Engineer: One aspartate of the target, ribonuclease VapC from Verrucomicrobiota, takes hydrogen bonds from both a glutamine and an asparagine of our starting 86-residue minibinder.

The target sequence is MILPDTNLLLYAVNRDSPDHEQALAWWRKTLESDIPVRLATGVIFAFVRLASHRRVFAHPLTPGEAFDYIENWLEFPSVEIAENISDDVIVVRKLLEDAGTGGNLVSDAQIAAIATRLDACIYSADDDFDRFPGIRWQNPLGN

The starting binder is SEREFEEALRRFLRNNPEMAGLSEQELMRKLLQRLINGDYDPDDEDDNLIIAMLRYYLSGGGNEEPSPIQPFYTPEDVREFIRRRQ

Computed backbone of the complex, before any changes:
Amino acid sequence: MILPDTNLLLYAVNRDSPDHEQALAWWRKTLESDIPVRLATGVIFAFVRLASHRRVFAHPLTPGEAFDYIENWLEFPSVEIAENISDDVIVVRKLLEDAGTGGNLVSDAQIAAIATRLDACIYSADDDFDRFPGIRWQNPLGN
Amino acid sequence: SEREFEEALRRFLRNNPEMAGLSEQELMRKLLQRLINGDYDPDDEDDNLIIAMLRYYLSGGGNEEPSPIQPFYTPEDVREFIRRRQ
Repeated sequence: MILPDTNLLLYAVNRDSPDHEQALAWWRKTLESDIPVRLATGVIFAFVRLASHRRVFAHPLTPGEAFDYIENWLEFPSVEIAENISDDVIVVRKLLEDAGTGGNLVSDAQIAAIATRLDACIYSADDDFDRFPGIRWQNPLGN
Repeated sequence: SEREFEEALRRFLRNNPEMAGLSEQELMRKLLQRLINGDYDPDDEDDNLIIAMLRYYLSGGGNEEPSPIQPFYTPEDVREFIRRRQ
């Protein structure tokens, strides 16, 4: 079971990104596999927020276009939405206490709580998940 | 422009010397994650430098007009994929 982080999805849709080709190749292979994929609601909303961001992108998506990507991905048989549940709050608390900080790590802890509950591996282009002992994650992108 | 990127990078690393050891690729991945995980403050110098750097980096180095973000699957492409697996 795979849980992709927002950064990989942003690279996969942006042809001008230096990371595009590797992120697209990985995401396409993943969508076409039999491996269950879970799109966290926090990842979905962060994707829409960033892809539509006028200061970050010269040609941003509209919110409708960004959701069209999400809806197309959800049409793959292996892809489902994953939501946080009340039990995840306890896990997030523990992850942040063990990391010794909060702030910007709260979003990563929310994702990590879902992955823990589902016994999923997080895929991300950034090493922030190293802050959480026992969380399974890997970077599918090369150097 | 590349000159503006390099100037923004120089200013950012002056304010954040602990990040000077990262490759440009590693740094840009971390800066994108920071924007994903939090809101920017338009009055914060570092946040404005981050946005300027990422705008250049995510445009593929700025010398060409950036491409529109494009779908890699249409609904028809998904239906074709499902058909081929059967």

Analyst: That is target Asp108, beside binder helix 2. All structures and binding effects here are computed, not measured, and may be mistaken.

Engineer: Does p.Ser67Arg/p.Ile82Leu sacrifice binding strength?

Analyst: No, predicted strength is preserved. Binder loop residue Ser67 hardly reaches the target, whereas arginine forms a salt bridge with target Asp16 and hydrogen-bonds to the backbone of Arg15. Nearness to Arg15's positive charge may offset that. Leu82, in helix 4, settles against target Pro77. The starting design remains the reference.

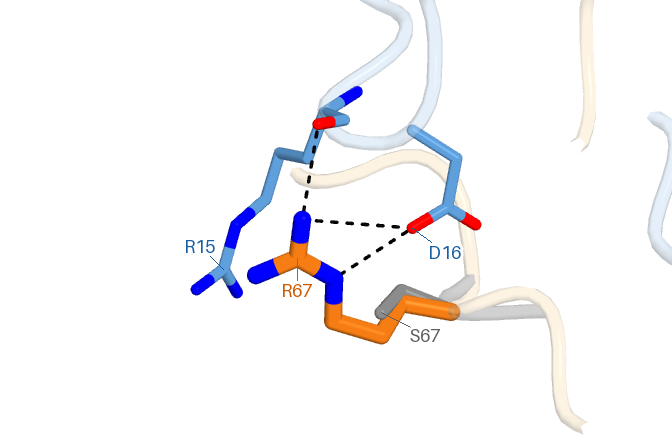
The p.Ser67Arg edit near target Arg15 and Asp16, with the old side chain gray, the new one orange and target residues blue. These views use one predicted model apiece and draw its polar contacts as dashes; only those that persist from model to model count as bonds in the text.

Engineer: Could you help me understand how p.Ser67Arg/p.Ile69Leu affects recognition of the target?

Analyst: Predicted recognition improves. Arg67 again pairs with target Asp16. Leu69 keeps isoleucine's packing on target Val13, Phe57 and Leu61, adds Asn14 and Ala51, and meets Tyr69 through a backbone hydrogen bond instead of packing. Since Arg67 brought no gain with its previous partner, leucine's fit in this greasy pocket is the likelier cause, though it isn't isolated. This becomes the reference.

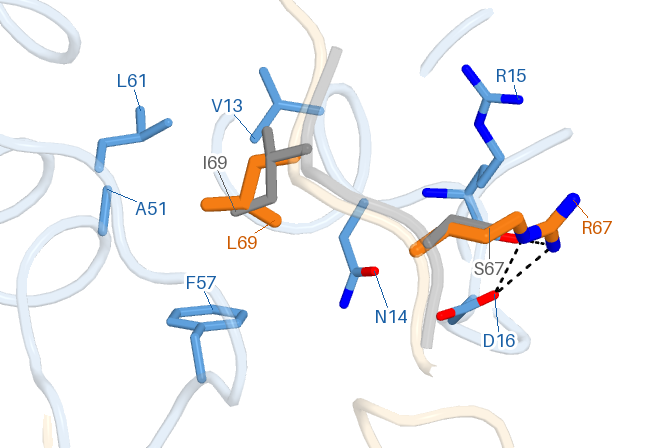
The p.Ser67Arg/p.Ile69Leu edits among target Val13, Arg15, Asp16, Phe57 and Leu61.

Engineer: State how p.Tyr57Ile/p.Tyr73Gln alters the interaction.

Analyst: The modelled interaction is greatly diminished. Binder Tyr73 lies against target Arg28, Leu31 and Phe76 and hydrogen-bonds to Glu32; glutamine gives all that up. In helix 3, Ile57 loses tyrosine's contact with target Pro18. Either missing ring could matter, and neither edit is kept.

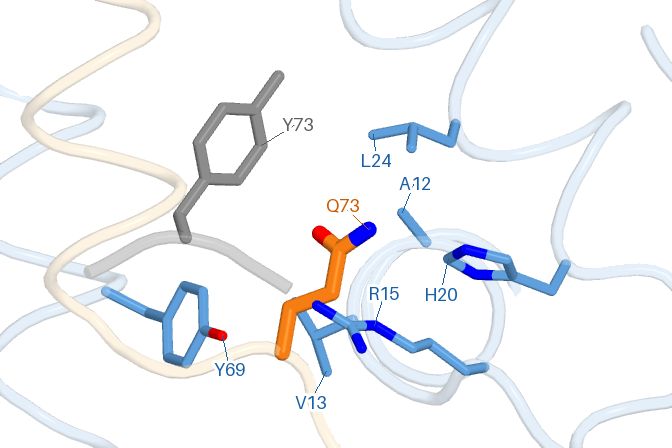
The p.Tyr73Gln edit near target Val13 and Tyr69, with the old binder laid onto the new pose.

Engineer: Does p.Ser59Asn/p.Phe72Pro cost binding strength?

Analyst: No, predicted strength improves. At the end of helix 3, Asn59 hydrogen-bonds to the backbone of target Val56 and Ala58, which serine doesn't do. In the loop, Pro72 keeps phenylalanine's contacts with target Val13 and Leu24 but trades Arg15 and His20 for Trp27 and Trp73. Proline stacks well on aromatic rings and stiffens a loop, so both edits plausibly help. This is the new reference.

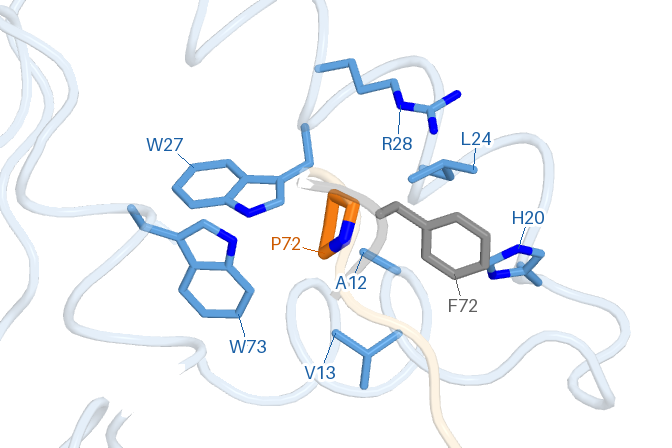
The p.Phe72Pro edit beside target Val13, Leu24, Trp27 and Trp73.

Engineer: What does p.Ile36Lys/p.Leu54Phe/p.Asn59Val/p.Pro71Met do to recognition?

Analyst: Predicted recognition suffers badly. Lys36, in helix 2, gains salt bridges to target Asp5 and Asp108 but abandons isoleucine's packing on Asn7, Leu10 and Leu50. Val59 cannot make asparagine's side-chain hydrogen bonds. Phe54 and Met71 add contacts with target Val56 and Asp68, respectively. The new charge pairs apparently cannot repay the losses, though blame can't be assigned to one edit. The reference stands.

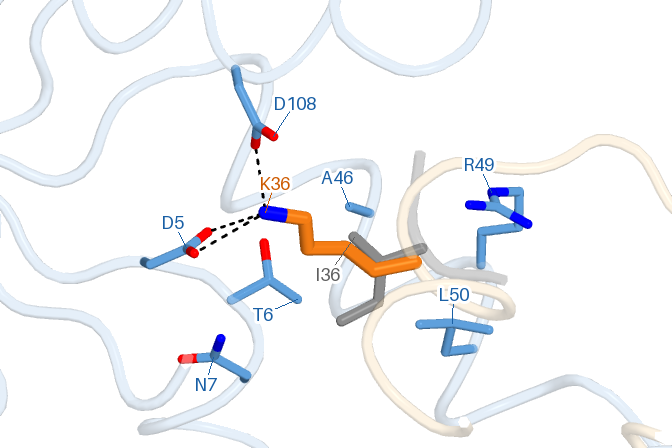
The p.Ile36Lys edit near target Asp5, Thr6, Leu50 and Asp108.

Engineer: How does p.Gln25Phe/p.Tyr73Asp change the interaction?

Analyst: It is sharply diminished in the prediction. Phe25, in helix 2, rests on target Pro18 but loses glutamine's hydrogen bond to Asp19. Asp73 only grazes target Asn72. A short, acidic side chain seems ill suited to replace a ring lying between target Phe76 and the acidic Glu32. Both edits are dropped.

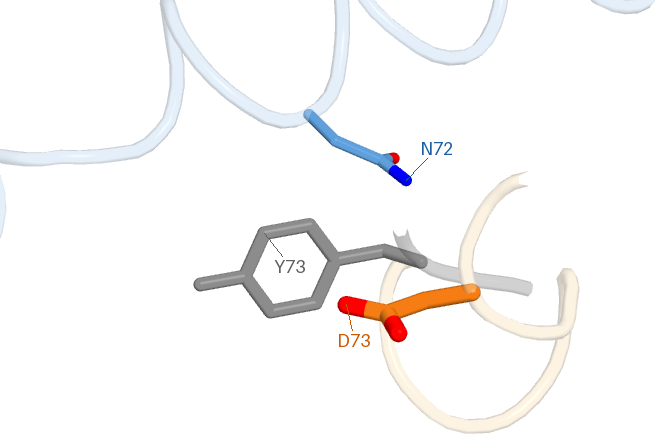
The p.Tyr73Asp edit near target Asn72, with the old binder laid onto the new pose.

Engineer: Does p.Leu32Gln/p.Arg55His/p.Pro75Ala/p.Phe81Met sacrifice strength?

Analyst: Yes, predicted strength falls steeply. Gln32 retains target Tyr11 but loses leucine's packing on Leu10. In helix 3, the shorter His55 bonds to the backbone of target Arg55, giving up arginine's bonds to the backbone of Arg54 and Phe57. Ala75 and Met81 change little in their contacts, so I suspect the first two edits. None carries forward.

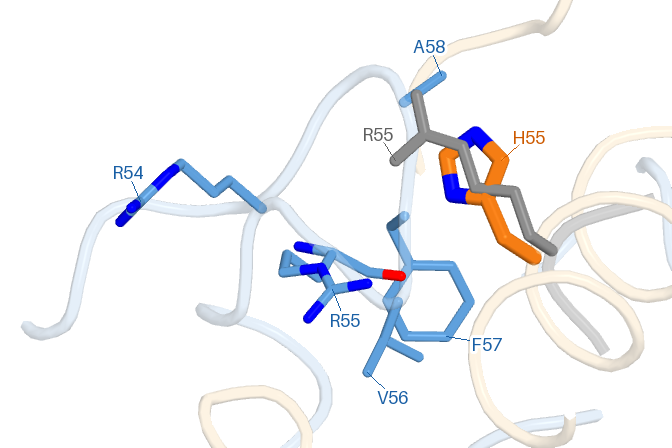
The p.Arg55His edit beside the target loop from Arg54 to Ala58.

Engineer: Help me understand the effect of p.Met28Gly/p.Lys30Asn on recognition.

Analyst: Recognition is predicted to suffer greatly. Binder Lys30 forms salt bridges with target Asp126 and Asp127, which short, neutral asparagine cannot. Position 28 scarcely meets the target either way, but glycine may destabilize helix 2. We keep the reference.

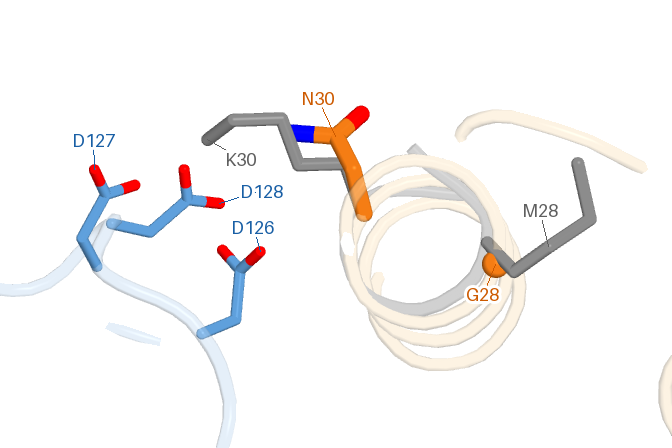
The p.Met28Gly/p.Lys30Asn edits, shown with target Asp126, Asp127 and Asp128.

Engineer: State how p.Arg29Phe/p.Leu35Trp alters the interaction.

Analyst: The computed interaction is much diminished. Phe29 still packs on target Tyr11 and Ala125 but loses arginine's salt bridge to Asp19 and hydrogen bond to the Gly142 backbone. Trp35 reaches target His53 and Val56, yet loses the backbone bond to Arg49. Added bulk seems a poor exchange for these polar links, and the variant is set aside.

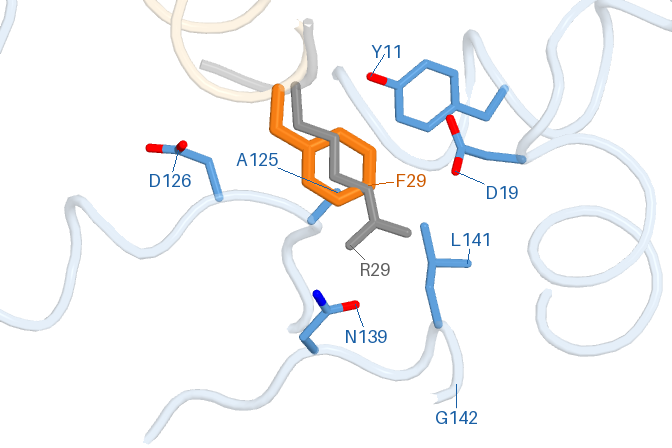
The p.Arg29Phe edit among target Tyr11, Asp19, Ala125 and Gly142.

Engineer: Is strength sacrificed with p.Pro72Tyr/p.Ile82Ser?

Analyst: Yes, predicted strength drops. Tyr72 hydrogen-bonds to target Arg28 and touches Leu24 but loses proline's packing on Val13, Trp27 and Trp73, perhaps because the larger ring fits less well. Ser82 also loses isoleucine's contact with target Glu75. The reference is unchanged.

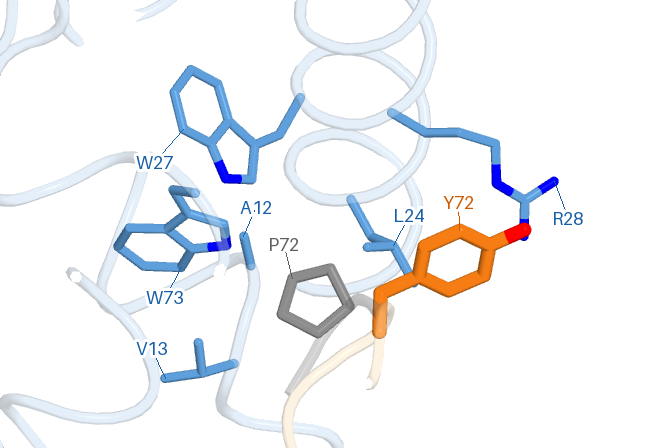
The p.Pro72Tyr edit near target Leu24, Trp27, Arg28 and Trp73.

Engineer: How does p.Gln70Thr/p.Tyr73Trp affect recognition?

Analyst: Predicted recognition looks essentially the same. Thr70 reproduces glutamine's contacts, which run largely through its backbone. Trp73 loses the hydrogen bond to target Glu32 but still covers Arg28, Glu32 and Phe76, suggesting that the aromatic face matters more than tyrosine's hydroxyl. Neither edit is adopted.

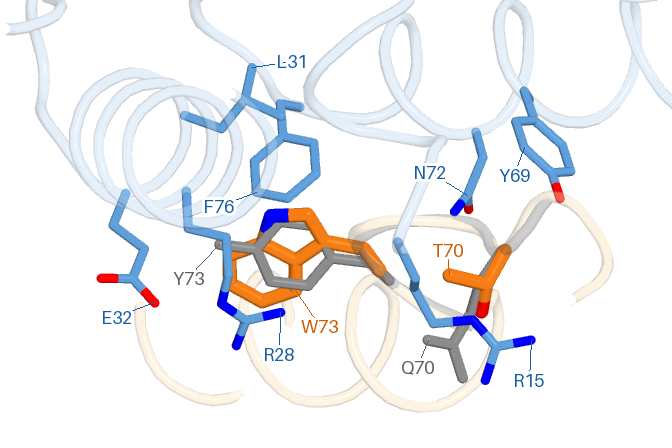
The p.Gln70Thr/p.Tyr73Trp edits beside target Arg15, Arg28, Glu32 and Phe76.

Engineer: What does p.Gln25Arg/p.Gly38Asn/p.Pro71Gln/p.Val78Thr do to the interaction?

Analyst: The predicted interaction is enhanced. Arg25 turns a hydrogen bond with target Asp19 into a salt bridge and reaches Asn143. Asn38 packs on target Asn104, which glycine barely meets. Gln71 adds hydrogen bonds to target Tyr69 and Trp73. In helix 4, Thr78 keeps valine's packing on target Phe76 and adds a hydrogen bond to Asn72. Each finds a polar partner, so the credit may be shared. All four enter the reference.

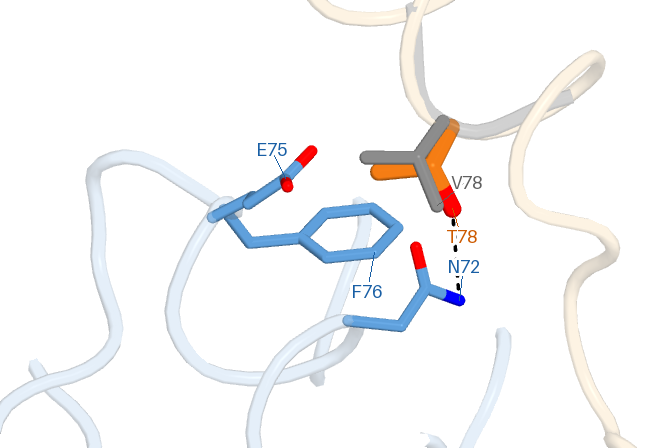
The p.Val78Thr edit beside target Asn72, Glu75 and Phe76.

Engineer: Does p.Pro72Phe/p.Tyr73Lys sacrifice binding strength?

Analyst: Yes, a great deal in the prediction. Phe72 touches only target Arg28, leaving the tryptophan pocket, and Lys73 finds no lasting partner. Binder Leu69 also slips off target Val13, suggesting that the loop comes unseated. As with glutamine and aspartate, losing the ring at 73 accompanies a large fall, though always alongside another edit. The reference holds.

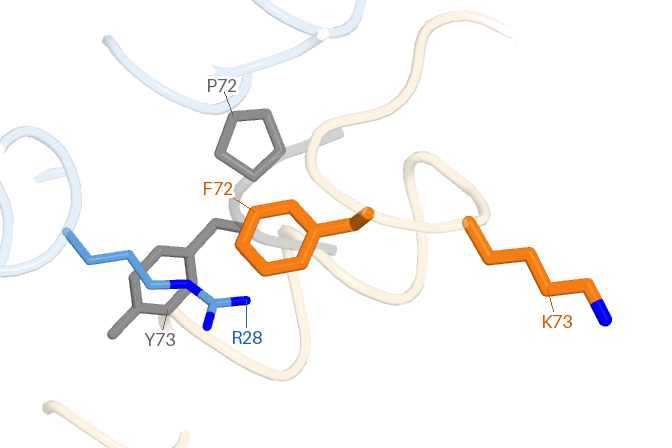
The p.Pro72Phe/p.Tyr73Lys edits near target Arg28, with the old binder laid onto the new pose.

Engineer: Could you explain the effect of p.Lys30Leu/p.Leu58Ile on recognition?

Analyst: Modelled recognition suffers. Leu30 loses the salt bridges to target Asp126 and Asp127. Ile58, in helix 3, preserves leucine's contacts with target Asn14 and Phe57 and adds Val56. The missing charge is the likelier cause, consistent with the Asn30 variant. These edits are not retained.

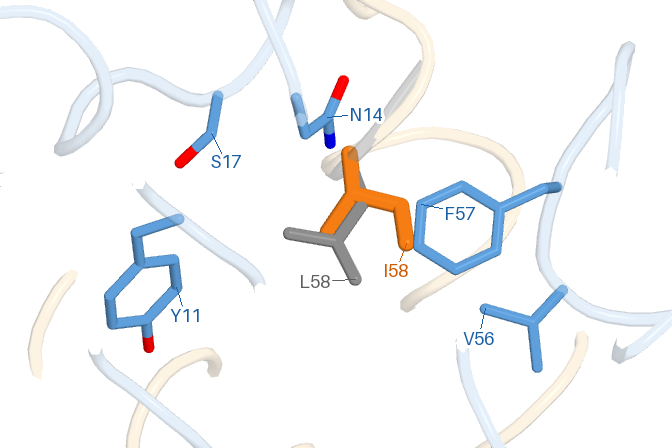
The p.Leu58Ile edit near target Asn14, Val56 and Phe57.

Engineer: State how p.Gln33Arg/p.Phe81Ile alters the interaction.

Analyst: It leaves the predicted interaction essentially unaltered. Gln33 hydrogen-bonds to target Asp5, Asn7 and Asp108; arginine instead forms salt bridges with Asp5, Asp108, Asp126 and Asp128. However, binder Lys30 loses its bridge to target Asp126, and burying charge is costly, which may cancel the gain. Ile81 packs on target Glu32 and Phe76 as phenylalanine does. The reference stays.

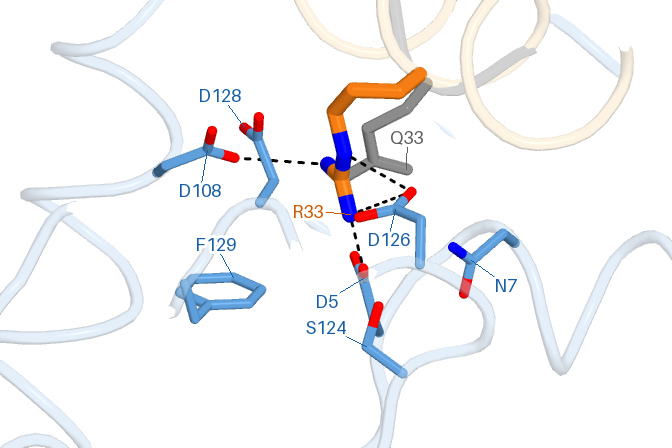
The p.Gln33Arg edit among target Asp5, Asp108, Asp126 and Asp128.

Engineer: Does p.Arg79Tyr/p.Arg85Leu give up strength?

Analyst: No, strength is expected to be preserved. Position 79 has no persistent target contact with either side chain. Near the end of helix 4, Leu85 exchanges a salt bridge with target Asp34 for packing on Pro77, apparently an even trade. Neither edit is taken forward.

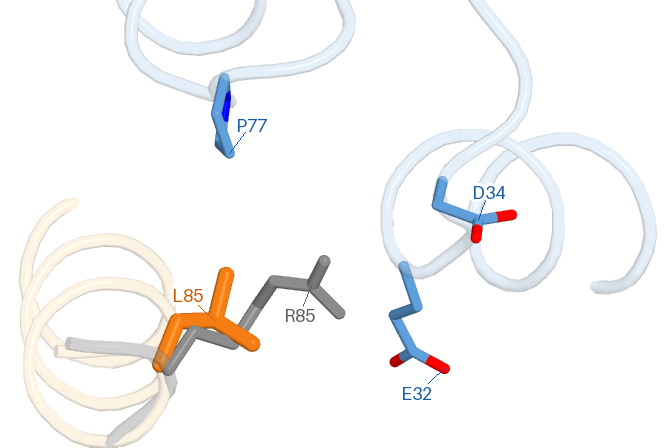
The p.Arg85Leu edit near target Glu32, Asp34 and Pro77.

Engineer: Which design is best overall?

Analyst: The one carrying p.Gln25Arg/p.Gly38Asn/p.Ser59Asn/p.Ser67Arg/p.Ile69Leu/p.Pro71Gln/p.Phe72Pro/p.Val78Thr. It is predicted to bind far better than the start, with a confidently modelled interface.

Its sequence is SEREFEEALRRFLRNNPEMAGLSERELMRKLLQRLINNDYDPDDEDDNLIIAMLRYYLNGGGNEEPRPLQQPYTPEDTREFIRRRQ

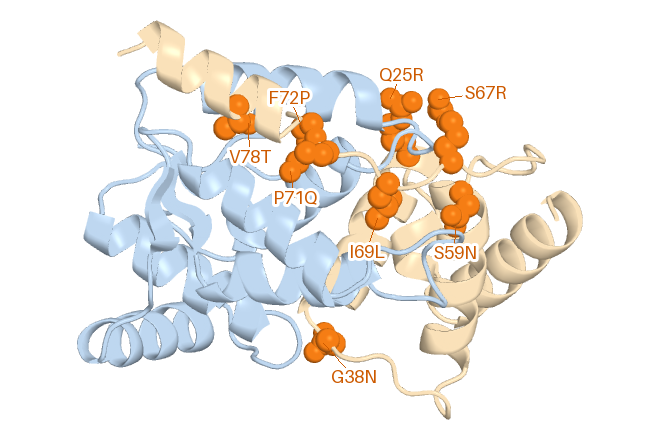
The final complex, with the target pale blue, the binder pale orange and side chains differing from the start as orange spheres.

Engineer: What does this target want from a binder?

Analyst: Edits came in groups, so individual roles are inferred. On binder helix 2, the predictions favor positive side chains at 25 and 29 for target Asp19, and at 30 for Asp126 and Asp127. They favor aliphatic residues at 32 and 36 against target Leu10, with hydrogen-bond donors at 33 and 37 for Asp108. On helix 3, Arg55 and Asn59 suit the target backbone from Arg54 to Ala58.

In the binder's long loop, they favor leucine at 69 for the pocket around target Val13 and Phe57, proline at 72 against Trp27 and Trp73, and an aromatic ring at 73 over Arg28 and Phe76. Polar side chains at 71 and 78 find hydrogen-bond partners, while 70, 79, 81 and 85 look more tolerant.

The predictions argue against neutralizing 29 or 30, putting polar or charged residues at 32 or 36, bulky rings at 72, and removing the ring at 73. Extra salt bridges do not by themselves ensure better predicted binding.